The target was a DUF3047 domain-containing protein from Gammaproteobacteria: MDLQKTPYLNWSWRIDKKLAISNEKTKRGDDFSARIYLIVKGSWAFWQTRAINYVWANNSRVNTAWANPFTGGNVIMVAARSANDQTKHRYTEKRNVLKDFKNYLGEDIRFIDGLAIMTDTYNSEGEALSYYADIYFSEQ

The starting design was a 63-residue minibinder: REVRRVLARESPGAEIIRRGDVLEFRVRPRNPNPRATAVVYDDGTPPPDAEPILPLVDYLSRQ

Predicted structure:
């Protein structure tokens, strides 16, 4: 995906249950009912991977950001939705990915190599039910 | 709207269900802890790097 042409990522999501997580910024607390990875591959090795992980936060306010607890600062977690937002309600998100990579990682990127969505309850041992729709990039 | 395709990977206890234009992710309690992952494509063909994306997600999310 060429971000110079279409820098805005759009998506809709819904979660039906909150996870019982008290420290989401740690390895043990890294469970989210809904999240999207935007991945920029390194030139020759996987540890050079850059990413933003937009999450539906369990604790954090919208636009709170932190380093990925597994990889460190090459990957930034960003709360795109918060714990105070409604369950069982569909929200539509729009993010300027070009700006977010500059702001959160300090990088001028052009191409996104991968987009992945994930729901996990690894440490919470809970049930999650999440929905994703309308994923696309736009000029505005 | 562009046609979307996904490459899905479900651990035991996890399901990804397509319901029209919506992807439903259902994750139930299990051991080992379950997760559902989907790599999303922009066009009618997978990008050349689609299959290598899943190992990167594993690296980013606990290996």
């Amino acid at each position: 995906m060429d971000l110079q042409k279409t820098p805005y990522l759009n998506w809709s999501w819904r979660i039906d249950k909150k996870l019982a997580i008290s420290n989401e910024k740690t390895k043990r607390g890294d469970d989210f009912s809904a999240r999207i990875y935007l991945i920029v591959k390194g030139s020759w090795a996987f540890w050079q991977t850059r990413a933003i992980n937009y999450v539906w936060a369990n604790n954090s306010r919208v636009n709170t950001a932190w380093a990925n607890p597994f990889t460190g600062g090459n990957v930034i977690m960003v709360a795109a939705r918060s714990a105070n937002d409604q369950t069982k309600h569909r929200y539509t998100e729009k993010r300027n990915v070009l700006k977010d990579f500059k702001n959160y990682l300090g990088e001028d990127i052009r191409f996104i190599d991968g987009l992945a969505i994930m729901t996990d309850t690894y440490n919470s041992e809970g049930e999650a039910l999440s929905y994703y729709a309308d994923i696309y990039f736009s000029e505005q | 709207r562009e046609v979307r395709r996904v490459l899905a990977r479900e651990s035991p206890g996890a399901e990804i269900i397509r319901r029209g234009d919506v992807l439903e992710f259902r994750v139930r309690p299990r051991n080992p802890n379950p997760r559902a992952t989907a790599v999303v494509y922009d066009d009618g063909t997978p990008p050349p790097d689609a299959e290598p994306i899943l190992p990167l997600v594993d690296y980013l999310s606990r290996q």

The site centered on the target's strands. One binder strand, carrying Phe25, formed backbone hydrogen bonds with target Ala128, Ser130 and Tyr132, while another, carrying Val40, paired with target Leu115, Ile117 and Thr119. The binder's helix lay across a largely hydrophobic surface that included target Tyr37, Ile39 and Phe46. All structures and outcomes described here are computed predictions, unverified by experiment. Each variant was compared with its parent sequence, the best design at that point.

The first variant changed binder Val57 to Ala, which was predicted to impair binding greatly. From the helix, valine had rested against target Tyr37, whereas alanine only grazed target Ile39 and Ala116. Binder Tyr59 also lost contact with target Trp47 and Thr71. A lone methyl group was probably too small to seat the helix, and the edit was dropped.

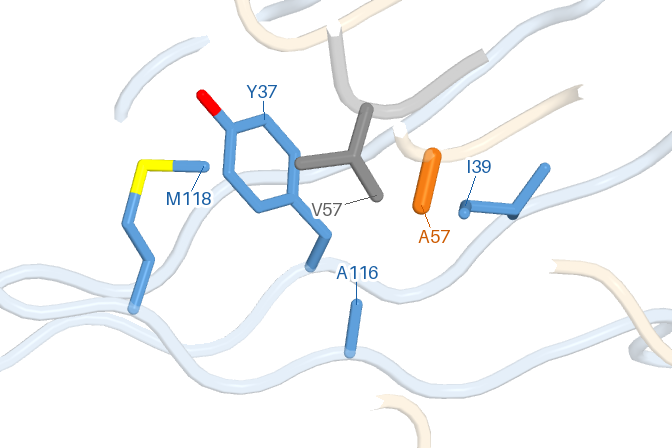
Binder Val57 to Ala, with the old side chain in gray, the new one in orange, and target Tyr37, Ile39, Ala116 and Met118 in blue. These views use one predicted model apiece and draw its polar contacts as dashes; the text goes by what most predictions agree on, which may be fewer bonds.

Arg5 to Leu, together with Asp58 to Glu, gave a better predicted binder. Arg5 had lacked a consistent partner, but leucine nestled among target Met1, Leu115, Ile135 and Phe137 and paired its backbone with Ile135. Binder Arg1 and Val3 gained backbone bonds to target Glu139 and Phe137, respectively. Neither residue at position 58 engaged the target steadily, so the contacts suggested a hydrophobic gain at position 5, although the edits were not separated. This variant became the parent sequence.

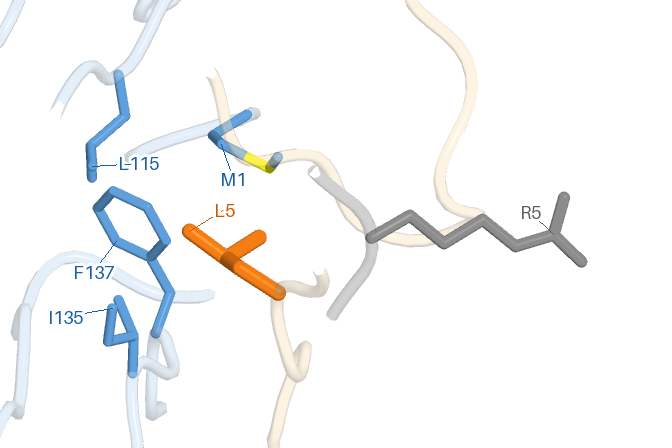
Binder Arg5 to Leu beside target Met1, Leu115, Ile135 and Phe137, with the old binder superimposed on the new pose.

According to the model, Phe25 to Val probably did not alter affinity. Valine gave up the ring's contact with target Ile117 but still met target Thr119 and Tyr132 and kept the backbone bond to Ser130. A smaller hydrophobic residue well suited to strands apparently sufficed. The parent sequence kept phenylalanine.

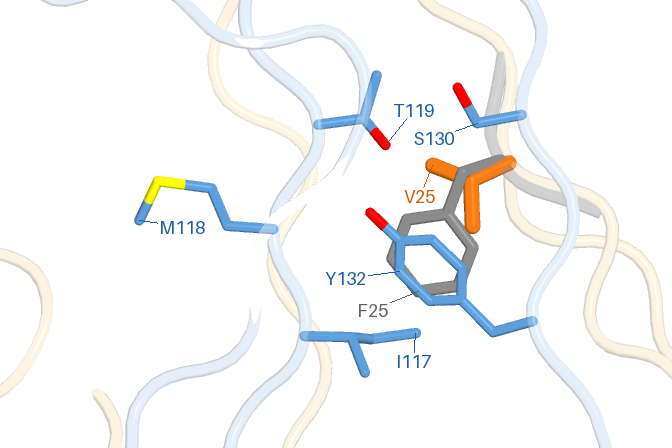
Binder Phe25 to Val, with target Ile117, Thr119, Ser130 and Tyr132.

With Gln63 changed to Arg, predicted affinity roughly matched that of the parent sequence. Glutamine had touched target Phe70. Arginine kept that contact, reached target Tyr122 and formed salt bridges with target Asp30, Asp31 and Asp120. However, it also approached the positively charged binder Arg35, which lost its own bridge to Asp120. Competition for the acidic patch may have canceled the gain, and the edit was not retained.

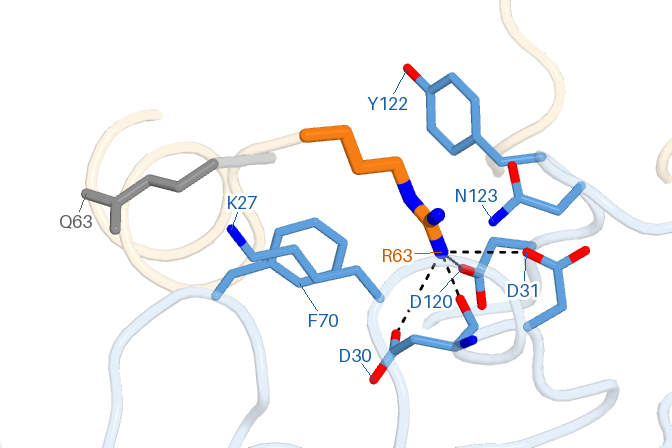
Binder Gln63 to Arg, with target Asp30, Asp31, Phe70, Asp120 and Tyr122.

Asp42 to Pro amounted to a neutral edit for predicted binding. In this loop, aspartate had only brushed target Met1, while proline lay against target Met1, Leu115, Tyr136 and Phe137. Meanwhile, the binder's N-terminus gave up backbone bonds to target Phe137 and Glu139 and engaged Asp134. One set of contacts seemed to replace another, and the parent sequence stood.

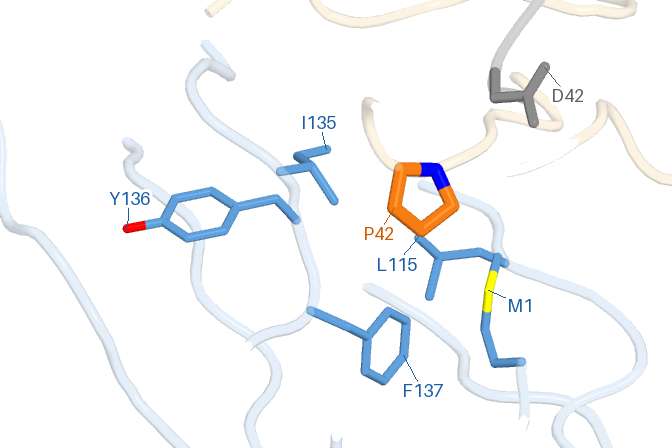
Binder Asp42 to Pro near target Met1, Leu115, Tyr136 and Phe137, with the old binder superimposed on the new pose.

Tyr59 to Arg and Gln63 to Arg were modeled together and appeared to leave binding about the same. Position 59 lost its contact with target Phe46, while Arg63 added a salt bridge to target Asp31 and a hydrogen bond to the backbone of Asp30. These effects could have been offsetting or simply small. Neither edit was kept.

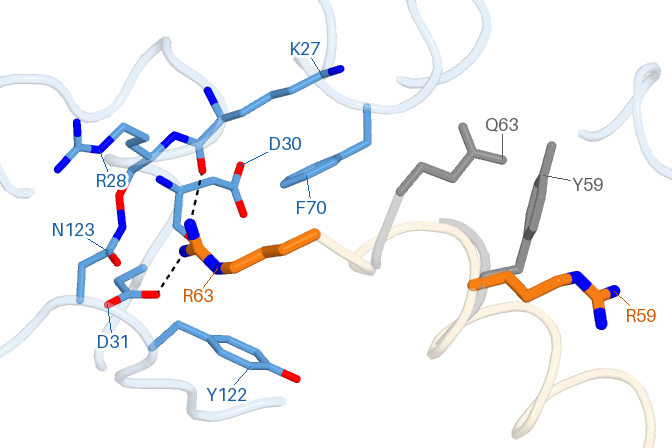
Binder Gln63 to Arg and Tyr59 to Arg, with target Asp30, Asp31, Phe70 and Tyr122 and the old binder superimposed on the new pose.

Tyr59 to Arg alone was also predicted to be a neutral change. Here arginine lay against target Phe46 as tyrosine had, plausibly because its long chain and flat charged group can cover an aromatic ring. Binder Arg35 lost its bridge to target Asp120, while a few packing contacts appeared elsewhere. Tyrosine stayed in the parent sequence.

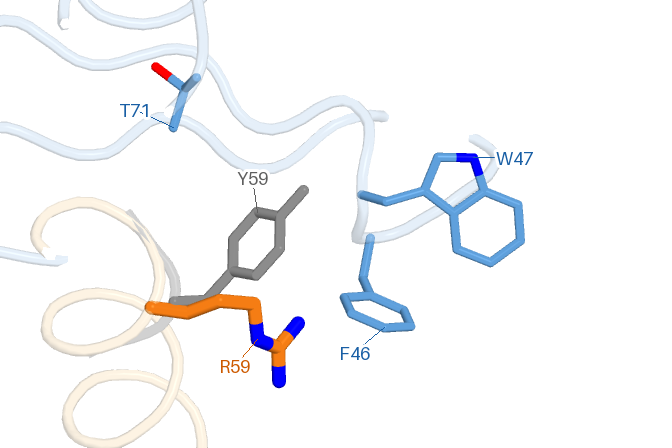
Binder Tyr59 to Arg, with target Phe46, Trp47 and Thr71.

Val57 to Ala, repeated in the current parent sequence, sharply lowered computed affinity. Valine had again been touching target Tyr37, but the variant could not be placed reliably, so its contacts were unknown. The edits at positions 5 and 58 evidently had not made this valine dispensable, and it was retained.

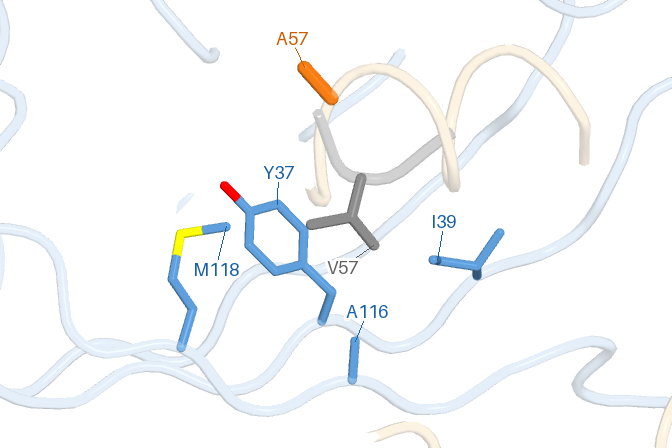
Binder Val57 to Ala, superimposed on the earlier design's pose beside target Tyr37, Ile39, Ala116 and Met118.

In the variant combining Val3 to Phe with Leu56 to Pro, predicted affinity fell far below that of the parent sequence. Val3 had paired with the backbone of target Phe137, and Leu56 had leaned on target Phe46. No trustworthy arrangement emerged for the variant. Proline lacks a backbone amide hydrogen and may have disrupted the helix, but the bulkier residue at position 3 could also have contributed. Both edits were discarded.

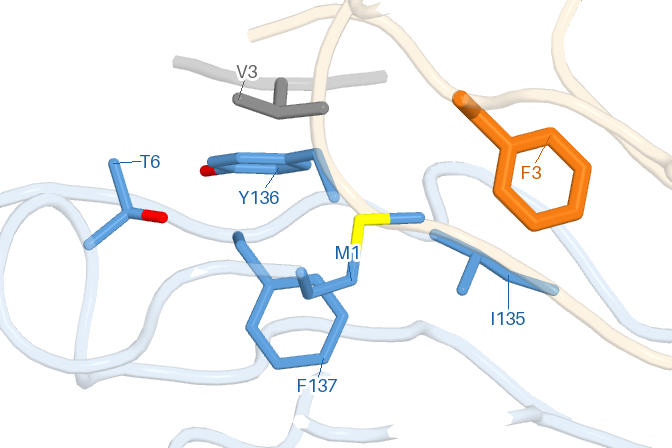
Binder Val3 to Phe, superimposed on the earlier design's pose beside target Met1, Ile135, Tyr136 and Phe137.

Val3 to Asp with Phe25 to Val represented a downgrade in predicted binding. Asp3 preserved the backbone bond to target Phe137, though binder Arg1 lost its bond to target Glu139. Val25 again fell short of target Ile117. Since that edit had been neutral alone, the aspartate was the likelier cause. The parent sequence was unchanged.

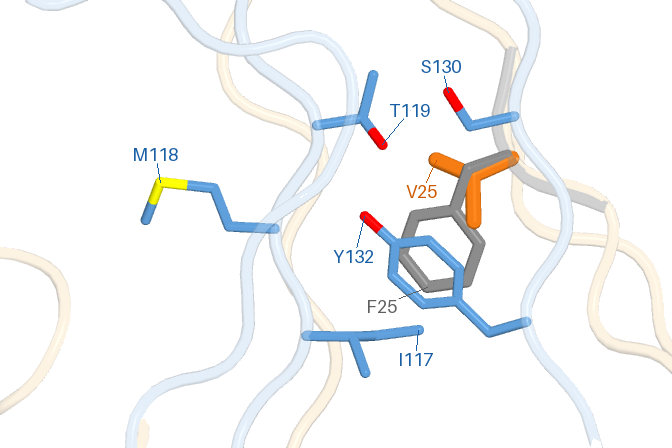
Binder Phe25 to Val, shown with target Ile117, Met118, Thr119, Ser130 and Tyr132.

Modeled by itself, Val3 to Asp appeared to impair binding. The backbone bond to target Phe137 gave way to a glancing contact with Ile135, and binder Arg1 and Glu2 let go of target Glu139 and Tyr136. A carboxylate, which is costly to remove from water, probably suited this hydrophobic stretch poorly. The edit was rejected.

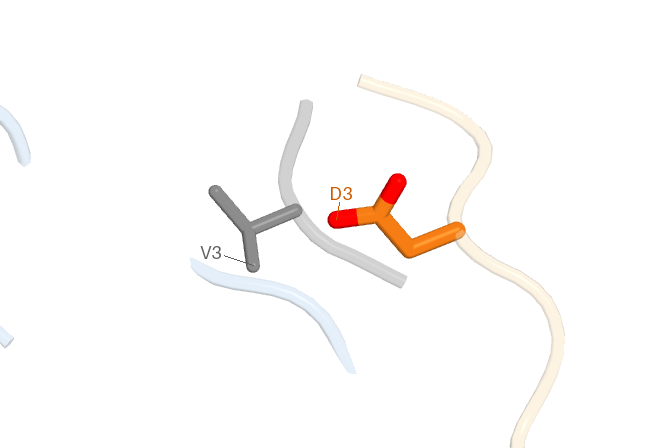
Binder Val3 to Asp, with the old binder superimposed on the new pose and no target residue near enough to show.

Val40 to Gln produced a far worse predicted binder. The backbone bond to target Leu115 survived, but the side-chain packing against that leucine vanished, and the binder's N-terminus slipped along the target. Strand pairing alone seemed insufficient when a polar amide replaced the hydrophobic side chain. Val40 was kept.

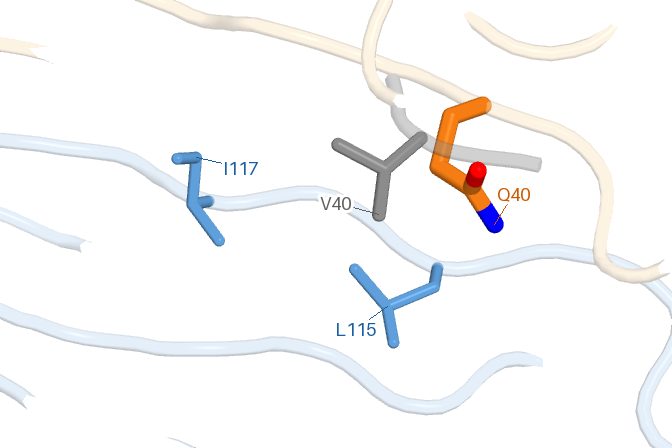
Binder Val40 to Gln, with target Leu115 and Ile117.

Leu5 to Arg with Tyr59 to Lys greatly lowered affinity in the model. Arg5 lost leucine's hold on target Met1, Leu115, Ile135 and Phe137, and the neighboring backbone pairing came undone. Lys59 left target Phe46 and only skimmed Thr71. The result was consistent with a role for Leu5, although either edit could have contributed. Neither was carried forward.

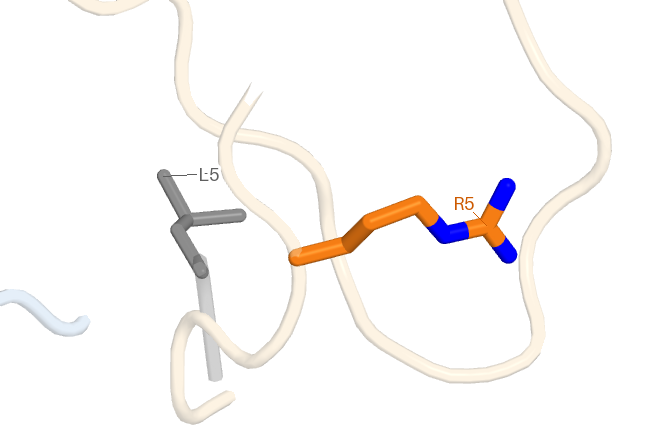
Binder Leu5 to Arg, with the old binder superimposed on the new pose and no target residue within drawing range.

With Tyr59 changed to Val, predicted affinity decreased relative to the parent sequence. Valine still touched target Phe46, so the direct contact did not explain the loss. Binder Leu60 did part from target Tyr37, and valine, which favors helices less than tyrosine or arginine does, may have unsettled this turn. The edit was set aside.

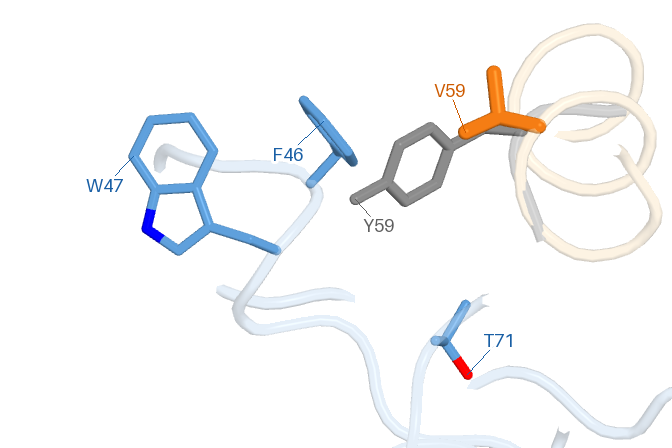
Binder Tyr59 to Val, with target Phe46, Trp47 and Thr71.

Pro52 to Glu amounted to a large upgrade in predicted binding. Proline had made no lasting contact, whereas glutamate lay alongside target Lys41 and formed a salt bridge with it. The binder's N-terminus also moved to target Asp134, but a similar shift had accompanied the neutral Asp42 to Pro. The charge pairing, perhaps helped by removing proline from the helix, was therefore the likelier explanation. This variant became the parent sequence.

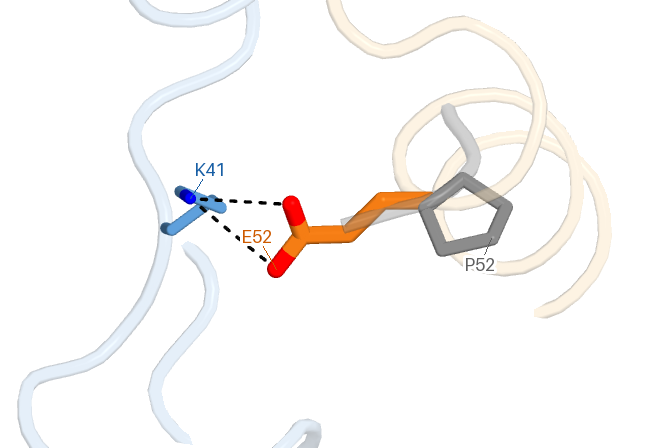
Binder Pro52 to Glu, with target Lys41.

Phe25 to Ser and Leu60 to Met were modeled together and appeared to weaken binding. Serine hydrogen-bonded to target Thr119 but lost the ring's packing against Ile117, Thr119 and Tyr132. Methionine kept leucine's contacts and added target Ile39, Ala51 and Thr71. Lost hydrophobic cover at position 25 would fit the earlier tolerance of valine, although neither edit was tested alone. Both were dropped.

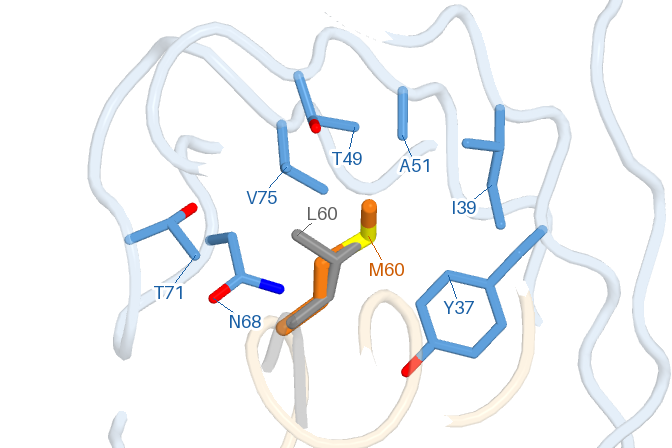
Binder Leu60 to Met, with target Tyr37, Ile39, Ala51, Asn68, Thr71 and Val75.

The best design overall carried Arg5 to Leu, Pro52 to Glu and Asp58 to Glu, had a confidently modeled interface, and was predicted to bind far better than the starting design: REVRLVLARESPGAEIIRRGDVLEFRVRPRNPNPRATAVVYDDGTPPPDAEEILPLVEYLSRQ

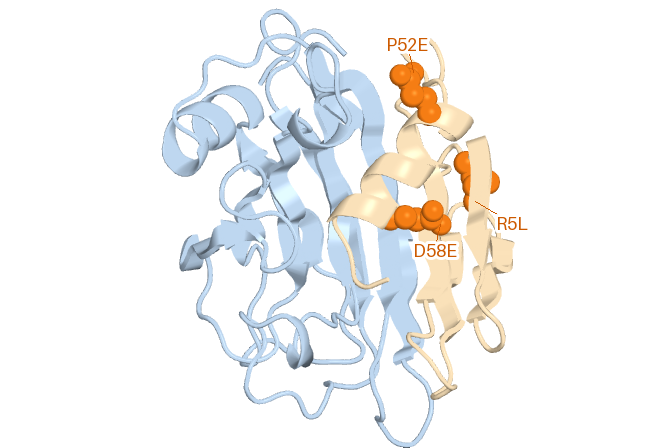
The whole final complex, with the target in pale blue, the binder in pale orange and side chains that differ from the start as orange spheres.

For this target, the predictions favored paired strands backed by hydrophobic side chains, together with a well-seated helix. On the binder's strands, that meant valine at position 40 against target Leu115, and phenylalanine or valine at position 25. On its helix, it meant glutamate at position 52 opposite target Lys41, valine at 57 against target Tyr37, and tyrosine or arginine at 59 beside target Phe46. Near its N-terminus, Val3 and Leu5 were preferred, though the case for Leu5 was less certain: it was never edited alone, and its contacts did not persist in the final model.

The predictions argued against shrinking binder Val57, making position 40 polar, or placing aspartate at 3 or valine at 59. Proline at 56 and serine at 25 were suspect from paired edits only. Extra contacts at positions 42 and 63 displaced existing ones when introduced alone and brought no computed gain.